# Mutations in a minibinder against an actinomycete ATP-binding protein

The target was an ATP-binding protein from Actinomycetes.

Target sequence: MDSVLLGGEGRASDAGAPRAAAALCGDATCIAEARRLAAGFLTRVRTEHGLPVSDRAMDVTQLVVSELVTNARKYAAGPILMDLLVAGDTVEVAVWDSDPVLPVARAADPGRVGQHGLEIVLAVVQGFEARREPVGKRVIARIALLDGQGGDASAVRT

Starting binder sequence: GPVEEIEAESPEELLERLADLMRRVLASEDPEYARSLRARIRVRGEDGSVVEIVVDGDEVVVRKSSGAAAGLAEEADRYARFLRAMLQAKRRQ

The predicted pose of the binder on its target:
């Protein structure tokens, strides 16, 4: 048992799964930087790790990163950490910021713009989780790497 | 400035003391606080292994002895990255 968090499912010495991490300083360029880092990461997953990554996954991941970092920048003082991890047939996007208020609580605030961003994310991801950390919160989204996970639009005929 | 030295008794306490330091950094309105912050926070495992976080201004380093649990070291590294980013952000203000 060498996991400090749960004692069973730790990532102790796990160097096999593709991953990337970045610290974003919250200036005017951080969203564009986050999108570039996500696109670059998935390109490496495709070319260096030989894992299939659909064009949809490339686009959706950049969209999700943009929405999550926008929300973090809007509400949190301080830096934003972004982690990317391939887990099975998904890529996990995790955004950690210093604001402990979860996105669902913010969605109850009438007239806010951030509500549309969360709706977009929920419509395109395979999983979504937001949880408190000892400081701030982490928001985690999972995006299918291949088409046909949870919604193959080519199967719809009128 | 003064060095804060903390000996945590468990991995959970290590992370909680790191979180406490992060909260103090976030709350501080003194720009010199971030520039002069020095701290050492460590925990010793039952096997004698050590994980230590050393803070010196915006330099935040995780050190580990051989045998240190990889899960704890990874989580400490994540906290250290966040703390480093916080200290760098405070210096820009």
């Amino acid at each position: 048992m060498d996991s400090v968090l749960l004692g069973g499912e730790g990532r102790a010495s796990d160097a096999g799964a593709p991953r990337a991490a970045a610290a974003l300083c919250g200036d005017a360029t951080c969203i564009a930087e986050a999108r570039r880092l996500a696109a670059g990461f998935l390109t490496r997953v495709r070319t260096e790790h030989g894992l299939p990554v659909s064009d949809r996954a490339m686009d959706v991941t950049q969209l999700v990163v943009s929405e999550l970092v926008t929300n973090a920048r809007k509400y949190a003082a301080g830096p934003i950490l972004m982690d990317l991890l391939v887990a099975g047939d998904t890529v996990e996007v995790a955004v950690w910021d210093s604001d402990p208020v979860l996105p669902v609580a913010r969605a109850a605030d009438p007239g806010r713009v951030g509500q549309h961003g969360l709706e977009i994310v929920l419509a395109v991801v395979q999983g979504f989780e937001a949880r408190r950390e000892p400081v701030g919160k982490r928001v985690i989204a999972r995006i299918a790497l291949l088409d046909g996970q949870g919604g193959d639009a080519s199967a719809v005929r009128t | 400035g003064p060095v804060e030295e903390i000996e945590a008794e468990s991995p959970e306490e290590l992370l909680e003391r790191l979180a406490d330091l992060m909260r103090r950094v976030l709350a501080s309105e003194d720009p010199e606080y971030a520039r002069s912050l020095r701290a050492r926070i460590r925990v010793r495992g039952e096997d004698g292994s050590v994980v230590e976080i050393v803070v010196d201004g915006d330099e935040v380093v995780v050190r580990k002895s051989s045998g240190a649990a990889a899960g704890l070291a990874e989580e400490a590294d994540r906290y250290a990255r966040f703390l480093r980013a916080m200290l760098q952000a405070k210096r820009r203000q």

All structures and binding effects described here were predicted, and none was measured.

## Trial 1: Glu75→Leu, Arg81→Asn, Ala85→Tyr

With Glu75→Leu, Arg81→Asn and Ala85→Tyr in helix 3, predicted affinity fell sharply, and the starting sequence remained the working design. No reliable complex emerged. Binder Glu75 had lacked a steady contact, but Arg81 had packed against target Leu81 and formed a salt bridge with target Asp83, while Ala85 had rested on target Pro79. Lost charge at 81 or added bulk at 85 could have been responsible.

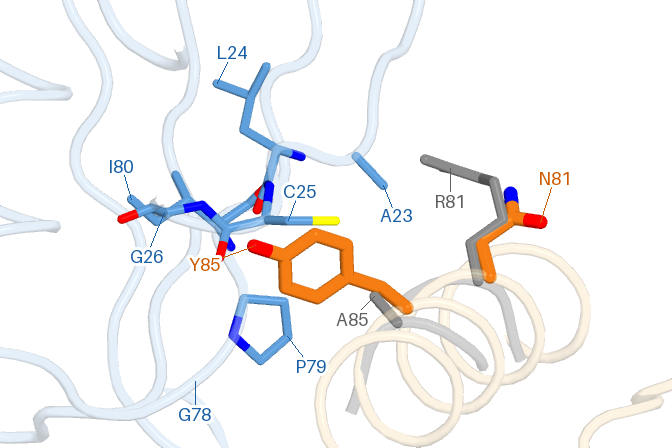
Ala85→Tyr and Arg81→Asn overlaid on the earlier pose near target Ala23 and Pro79, with old side chains gray, new ones orange and target residues blue. Dashes in these pictures mark polar contacts in a single prediction; a bond that most other predictions lack is treated as absent in the text.

## Trial 2: Glu74→Tyr, Phe82→Tyr

Glu74→Tyr and Phe82→Tyr in helix 3 raised predicted affinity, and both were kept. Binder Tyr82 retained the phenylalanine's packing against target Pro79, Leu81, Trp96 and Asp97, and added hydrogen bonds to the target backbone at Pro79 and Ser98. Position 74 traded a salt bridge with target Arg19 for packing against it. The binder shifted, separating its Arg78 from target Trp96 and breaking its Arg81 salt bridge. The hydroxyl at 82 plausibly helped by satisfying backbone polar groups, though neither mutation was tested alone.

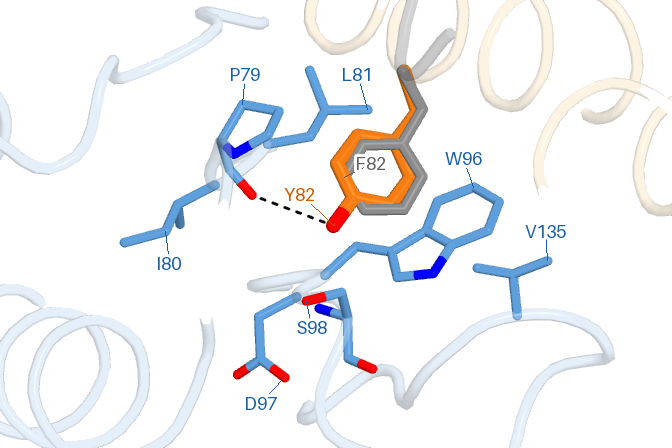
Phe82→Tyr among target Pro79, Leu81, Trp96, Asp97 and Ser98.

## Trial 3: Met22→Val, Tyr74→Asp, Arg81→Ile

Combining Met22→Val in helix 1 with Tyr74→Asp and Arg81→Ile gave lower predicted affinity, so none was retained. Binder Val22 still met target Val135, Ile81 still lay against target Ala21 and Leu81, and Asp74 restored a salt bridge to target Arg19. The pose moved, and binder Tyr82 lost contact with target Asp97. These modest differences did not single out a cause.

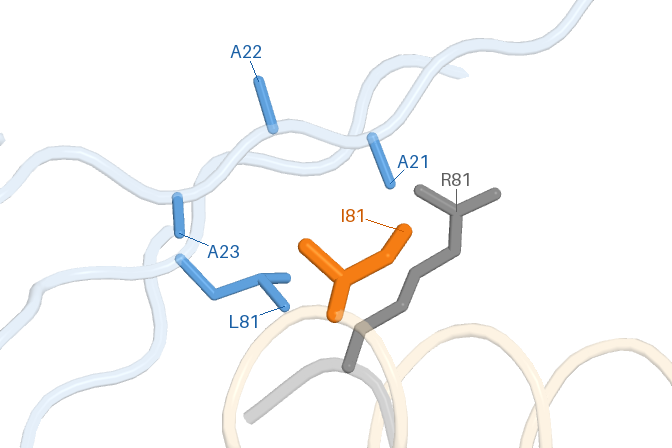
Arg81→Ile beside target Ala21 and Leu81.

## Trial 4: Arg23→Tyr

Arg23→Tyr alone, in helix 1, lowered predicted affinity greatly and was discarded. The binder's arginine had hydrogen-bonded to the backbone of target Pro134, and the variant could not be placed with confidence. A rigid ring probably could not reach that loop as the long, flexible donor had.

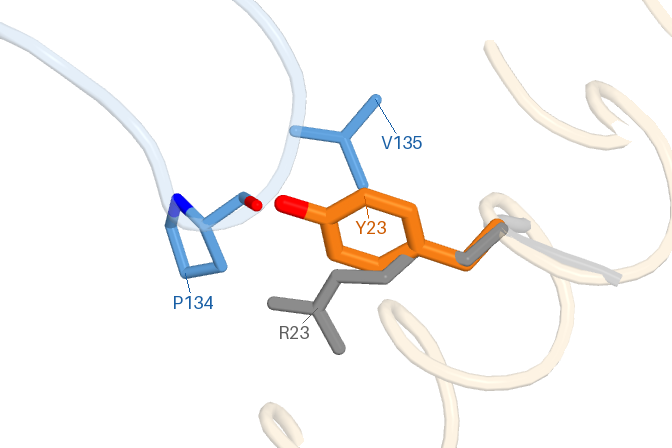
Arg23→Tyr superimposed on the earlier pose, near target Pro134 and Val135.

## Trial 5: Tyr82→Ser

After Tyr82→Ser, predicted affinity was far lower, and tyrosine stayed. The variant had no dependable binding pose. Serine kept a hydroxyl but was presumably too short to reach the target backbone at Pro79 and Ser98, or to fill the space beside target Leu81 and Trp96.

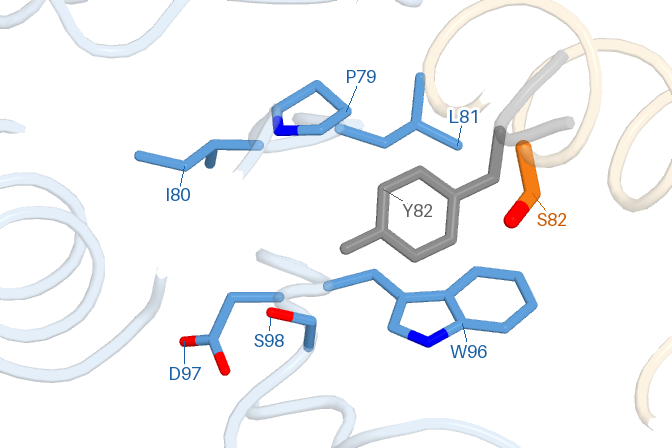
Tyr82→Ser laid onto the earlier pose among target Pro79, Leu81, Trp96 and Ser98.

## Trial 6: Tyr82→Val

Tyr82→Val also brought a steep fall in predicted affinity and was dropped. Again the binder's placement was uncertain. Valine offered a nonpolar surface without the ring's reach or the hydroxyl, suggesting that a small hydrophobic residue could not serve the site between target Pro79 and Trp96.

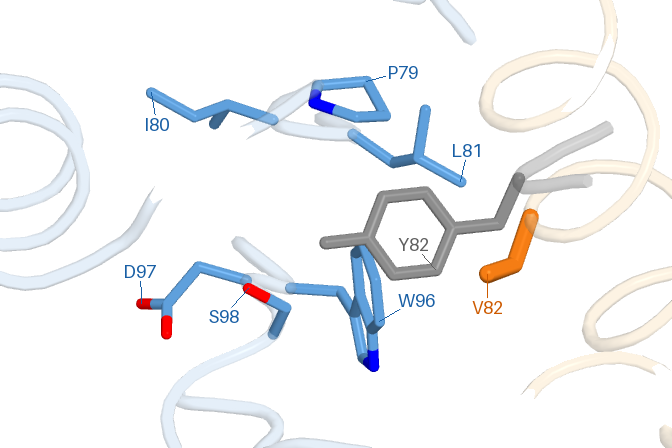
Tyr82→Val with target Pro79, Leu81 and Trp96.

## Trial 7: Met22→Val, Ala89→Ser, Arg92→Thr

When Met22→Val was joined by Ala89→Ser and Arg92→Thr at the end of helix 3, predicted affinity fell, leaving the working design unchanged. Binder Val22 stayed against target Val135, position 89 had no steady partner before or after, and Thr92 gave up a glancing contact with target Cys25. As the binder shifted, its Arg78 regained target Trp96 and its Tyr82 left target Asp97. Trial 3 shared both Val22 and that loss, hinting that the shorter residue altered how the binder sat.

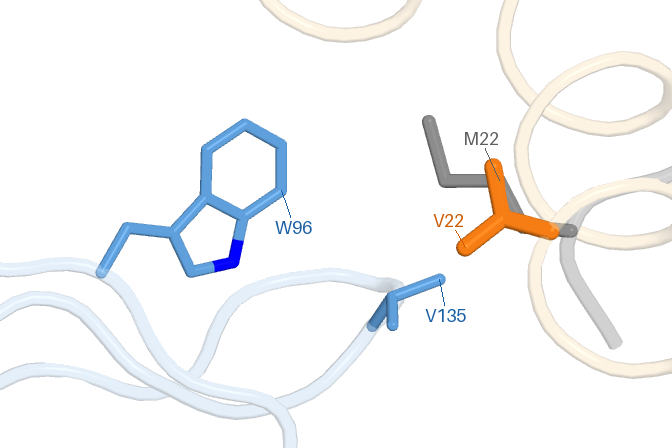
Met22→Val near target Trp96 and Val135.

## Trial 8: Arg23→Ala, Tyr74→Ser

The pair Arg23→Ala and Tyr74→Ser left predicted affinity much lower and was set aside. Neither small residue held a steady contact, so the hydrogen bond to target Pro134 and the packing against target Arg19 disappeared. In the altered pose, binder Arg81 took over Arg78's salt bridge to target Asp83 but left target Leu81, and binder Tyr82 stopped packing against target Pro79. The two original side chains may have helped keep the centre of the interface aligned.

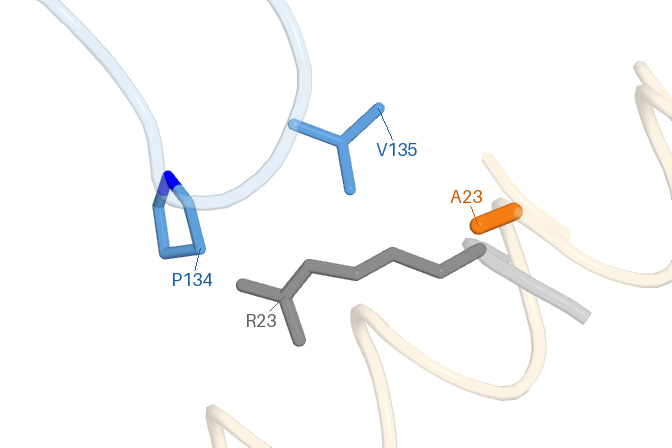
Arg23→Ala beside target Pro134 and Val135.

## Trial 9: Ala19→Trp, Met22→Leu, Ala85→Leu

With Ala19→Trp, Met22→Leu and Ala85→Leu, predicted affinity dropped steeply, and none was carried forward. No convincing complex was found. The original binder residues had lain against target Pro134, Val135 and Pro79, respectively. Enlarging both alanines may have crowded these target loops.

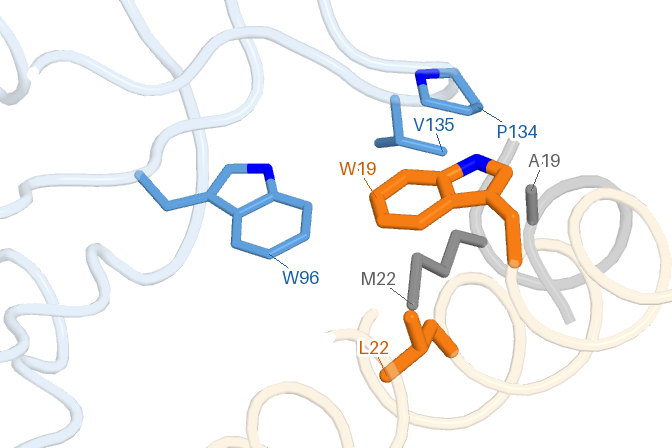
Ala19→Trp and Met22→Leu near target Trp96, Pro134 and Val135.

## Trial 10: Met22→Ile, Val60→Leu, Tyr82→Phe

Met22→Ile, Val60→Leu and Tyr82→Phe produced far lower predicted affinity and were rejected. Binder Ile22 still met target Val135, while position 60, in strand 4, remained without a steady target contact. Phe82 lost the backbone hydrogen bonds and the packing against target Leu81. A shift brought binder Leu26 onto target Ser98 and binder Arg78 onto target Leu81. The missing hydroxyl was a likely contributor, although the other mutations could have disturbed the binder's own packing.

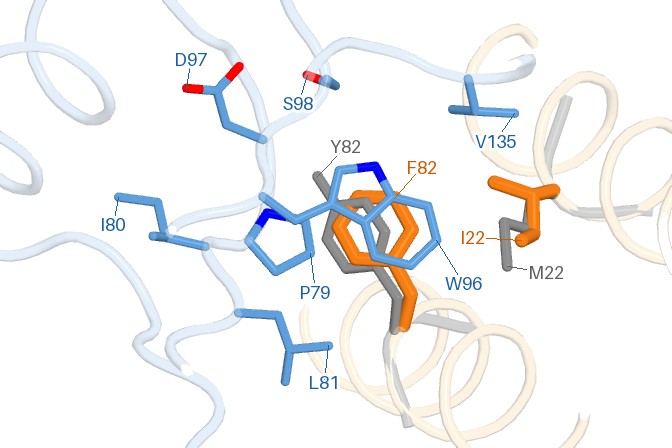
Tyr82→Phe and Met22→Ile with target Pro79, Trp96, Ser98 and Val135.

## Trial 11: Met86→Trp

Following Met86→Trp in helix 3, predicted affinity rose, and the mutation entered the working design. Methionine had reached only target Pro79, whereas tryptophan covered target Ala77, Gly78 and Pro79. The pose adjusted, bringing binder Tyr82 against target Ile80 and binder Ala89 against target Pro79. The broad indole probably suited a loop whose small residues left its backbone accessible.

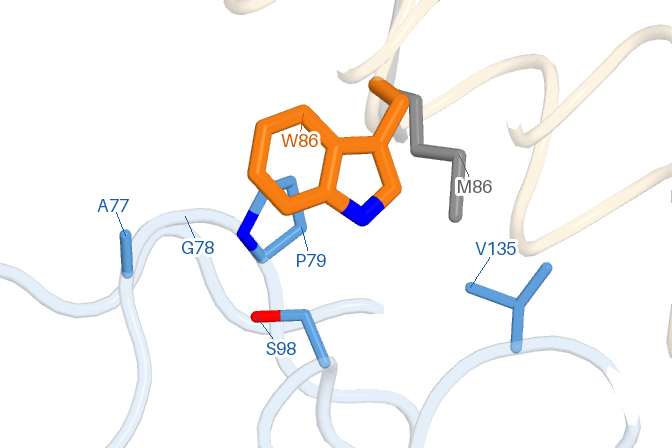
Met86→Trp beside target Ala77, Gly78 and Pro79.

## Trial 12: Arg23→His, Tyr82→Asn, Arg84→Gln

Together, Arg23→His, Tyr82→Asn and Arg84→Gln cut predicted affinity severely and were not kept. The binding pose became uncertain. Binder Arg84 had lacked a steady partner, but Arg23 had held target Pro134, and Tyr82 had filled the site by target Pro79 and Trp96. The earlier single mutations at 23 and 82 suggested that either replacement could have been costly.

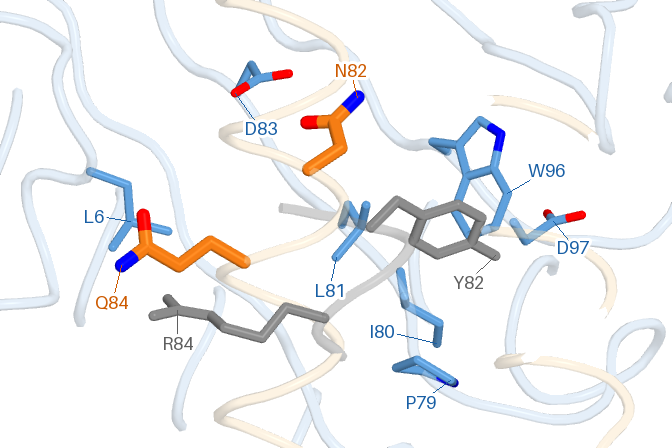
Tyr82→Asn and Arg84→Gln with target Pro79, Leu81 and Trp96.

## Trial 13: Leu26→Ile, Tyr79→Trp, Ala85→Gly

Leu26→Ile, Tyr79→Trp and Ala85→Gly gave higher predicted affinity, and all three were adopted. In helix 3, binder Trp79 kept the tyrosine's contact with target Trp96 and extended to target Pro134 and Val135. Binder Ile26, in helix 1, grazed target Val135 but no longer Ser98. Gly85 only brushed target Ala23 and Pro79, and binder Ala89 lost its packing against that proline. Wider nonpolar coverage by Trp79 was the most apparent explanation, but its contribution was not isolated.

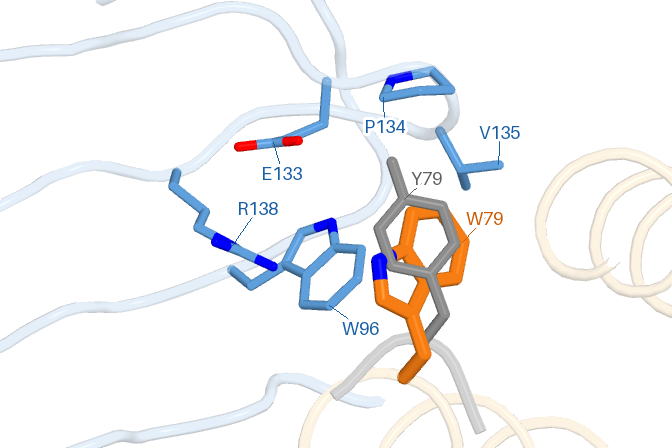
Tyr79→Trp among target Trp96, Pro134 and Val135.

## Trial 14: Glu75→Gln, Arg78→Tyr

After Glu75→Gln and Arg78→Tyr in helix 3, predicted affinity was much lower, so both charged residues stayed. In the working design, binder Glu75 now formed a salt bridge with target Arg138, and binder Arg78 formed one with target Asp83. Gln75 made no steady contact, while Tyr78 packed against target Asp83, Trp96 and Arg138. The binder moved, and its Arg81 lost a hydrogen bond to the backbone of target Ala21. Losing the salt bridges apparently outweighed any relief from removing a positive charge near target Arg138.

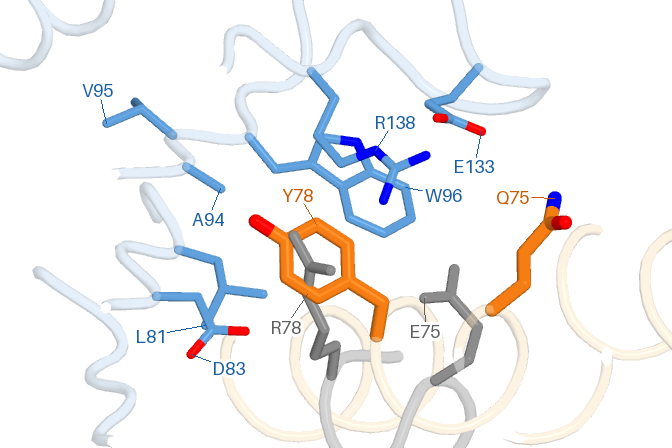
Arg78→Tyr and Glu75→Gln near target Asp83, Trp96 and Arg138.

## Trial 15: Arg78→Tyr, Gly85→Tyr, Arg92→Phe

Introducing Arg78→Tyr, Gly85→Tyr and Arg92→Phe caused a large fall in predicted affinity, and the working design stood. No trustworthy pose remained. Binder Arg92 had only skimmed target Cys25, so the likelier causes were the lost charge opposite target Asp83 and a bulky ring close to target Pro79.

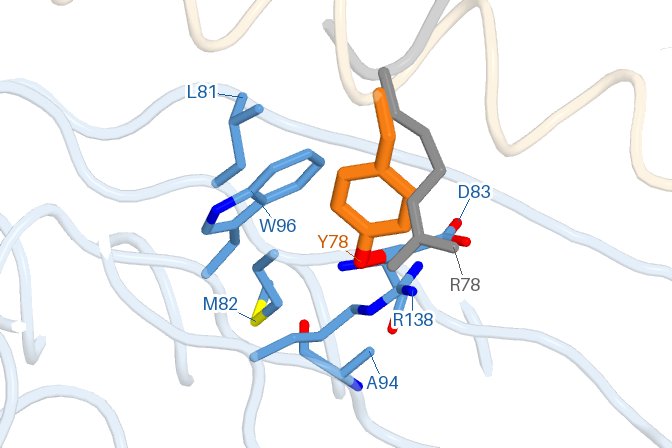
Arg78→Tyr among target Leu81, Asp83, Trp96 and Arg138.

## Trial 16: Gly85→Trp

On its own, Gly85→Trp made predicted affinity far lower, and glycine was retained. The binder's glycine had lightly touched target Ala23 and Pro79, and the variant found no well-defined placement. Helix 3 probably passed too close to the target here to admit a large side chain, consistent with the earlier variants carrying tyrosine or leucine at 85.

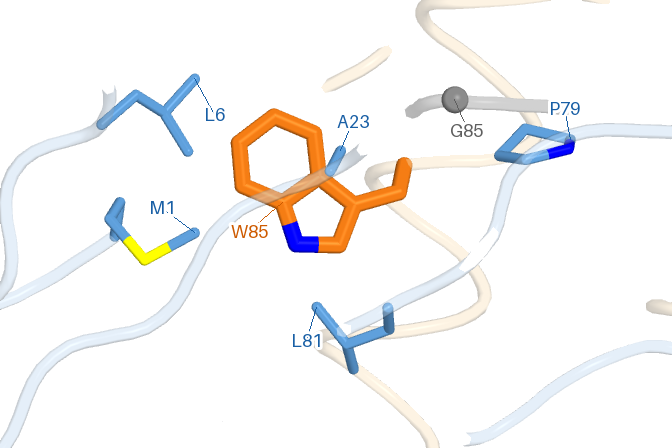
Gly85→Trp near target Ala23, Pro79 and Leu81.

## Trial 17: Tyr82→Phe, Trp86→Tyr

With Tyr82→Phe and Trp86→Tyr, predicted affinity fell a long way, and neither was kept. Binder Phe82 lost the backbone hydrogen bonds and the packing against target Pro79 and Ile80. Tyr86 gained a hydrogen bond to the backbone of target Ala77 but packed against only Pro79 in that loop. The pose shifted, breaking the hydrogen bond from binder Arg81 to target Ala21. Aromatic character alone seemed insufficient for this pair of positions.

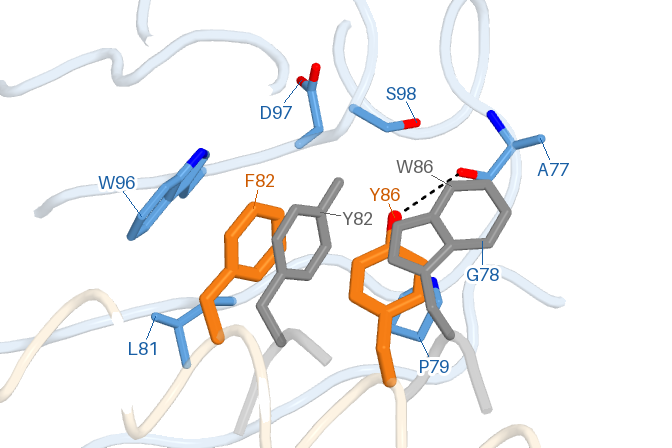
Tyr82→Phe and Trp86→Tyr with target Ala77, Pro79, Trp96 and Ser98.

## Trial 18: Arg78→His, Arg81→Trp

Arg78→His and Arg81→Trp sharply lowered predicted affinity and were discarded. The complex could not be modelled reliably. Histidine, shorter and mostly neutral, was unlikely to preserve the salt bridge to target Asp83, and tryptophan may have fitted poorly where arginine had hydrogen-bonded to target Ala21.

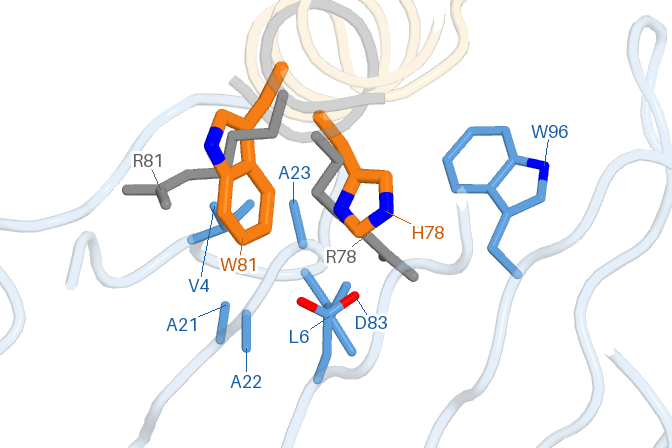
Arg78→His and Arg81→Trp near target Ala21, Asp83 and Trp96.

## The final design

The best design was the one reached in trial 13, carrying Leu26→Ile, Glu74→Tyr, Tyr79→Trp, Phe82→Tyr, Ala85→Gly and Met86→Trp. Its predicted affinity was far higher than that of the starting binder, and its interface was modelled with confidence.

Final binder sequence: GPVEEIEAESPEELLERLADLMRRVIASEDPEYARSLRARIRVRGEDGSVVEIVVDGDEVVVRKSSGAAAGLAYEADRWARYLRGWLQAKRRQ

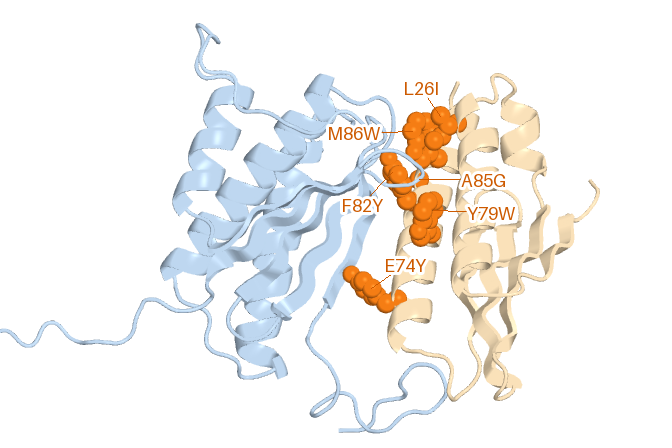
The whole final complex, with the target pale blue, the binder pale orange and side chains that differ from the start as orange spheres.

## What the predictions favored

The predictions favored an aromatic cluster on binder helix 3. At its centre, Tyr82 placed a ring against target Pro79, Ile80, Leu81, Trp96 and Asp97 and hydrogen-bonded to the target backbone at Pro79 and Ser98. Every variant that replaced this tyrosine had far lower predicted affinity. On one side, binder Trp86 covered the target loop from Ala77 to Pro79, the only gain traced to a single mutation. On the other, binder Trp79 spanned target Trp96, Pro134 and Val135.

Around that cluster, the preferred design used long polar side chains. Binder Arg23 and Arg81 reached the target backbone at Pro134 and Ala21, while binder Glu75 and Arg78 paired with target Arg138 and Asp83, respectively. Binder Tyr74 lay against target Arg19 and hydrogen-bonded to target Asp83, and binder Met22 added nonpolar contact with target Val135. Of these positions, only 23 was mutated alone, so the evidence for the others was less direct.

The predictions argued against shortening Tyr82 or removing its hydroxyl, replacing the arginines at 23 and 78, and putting bulk at 85, where glycine or alanine was accommodated. Larger rings were favored where they could spread over a target loop, and small residues where the helix appeared to lie close to the target already.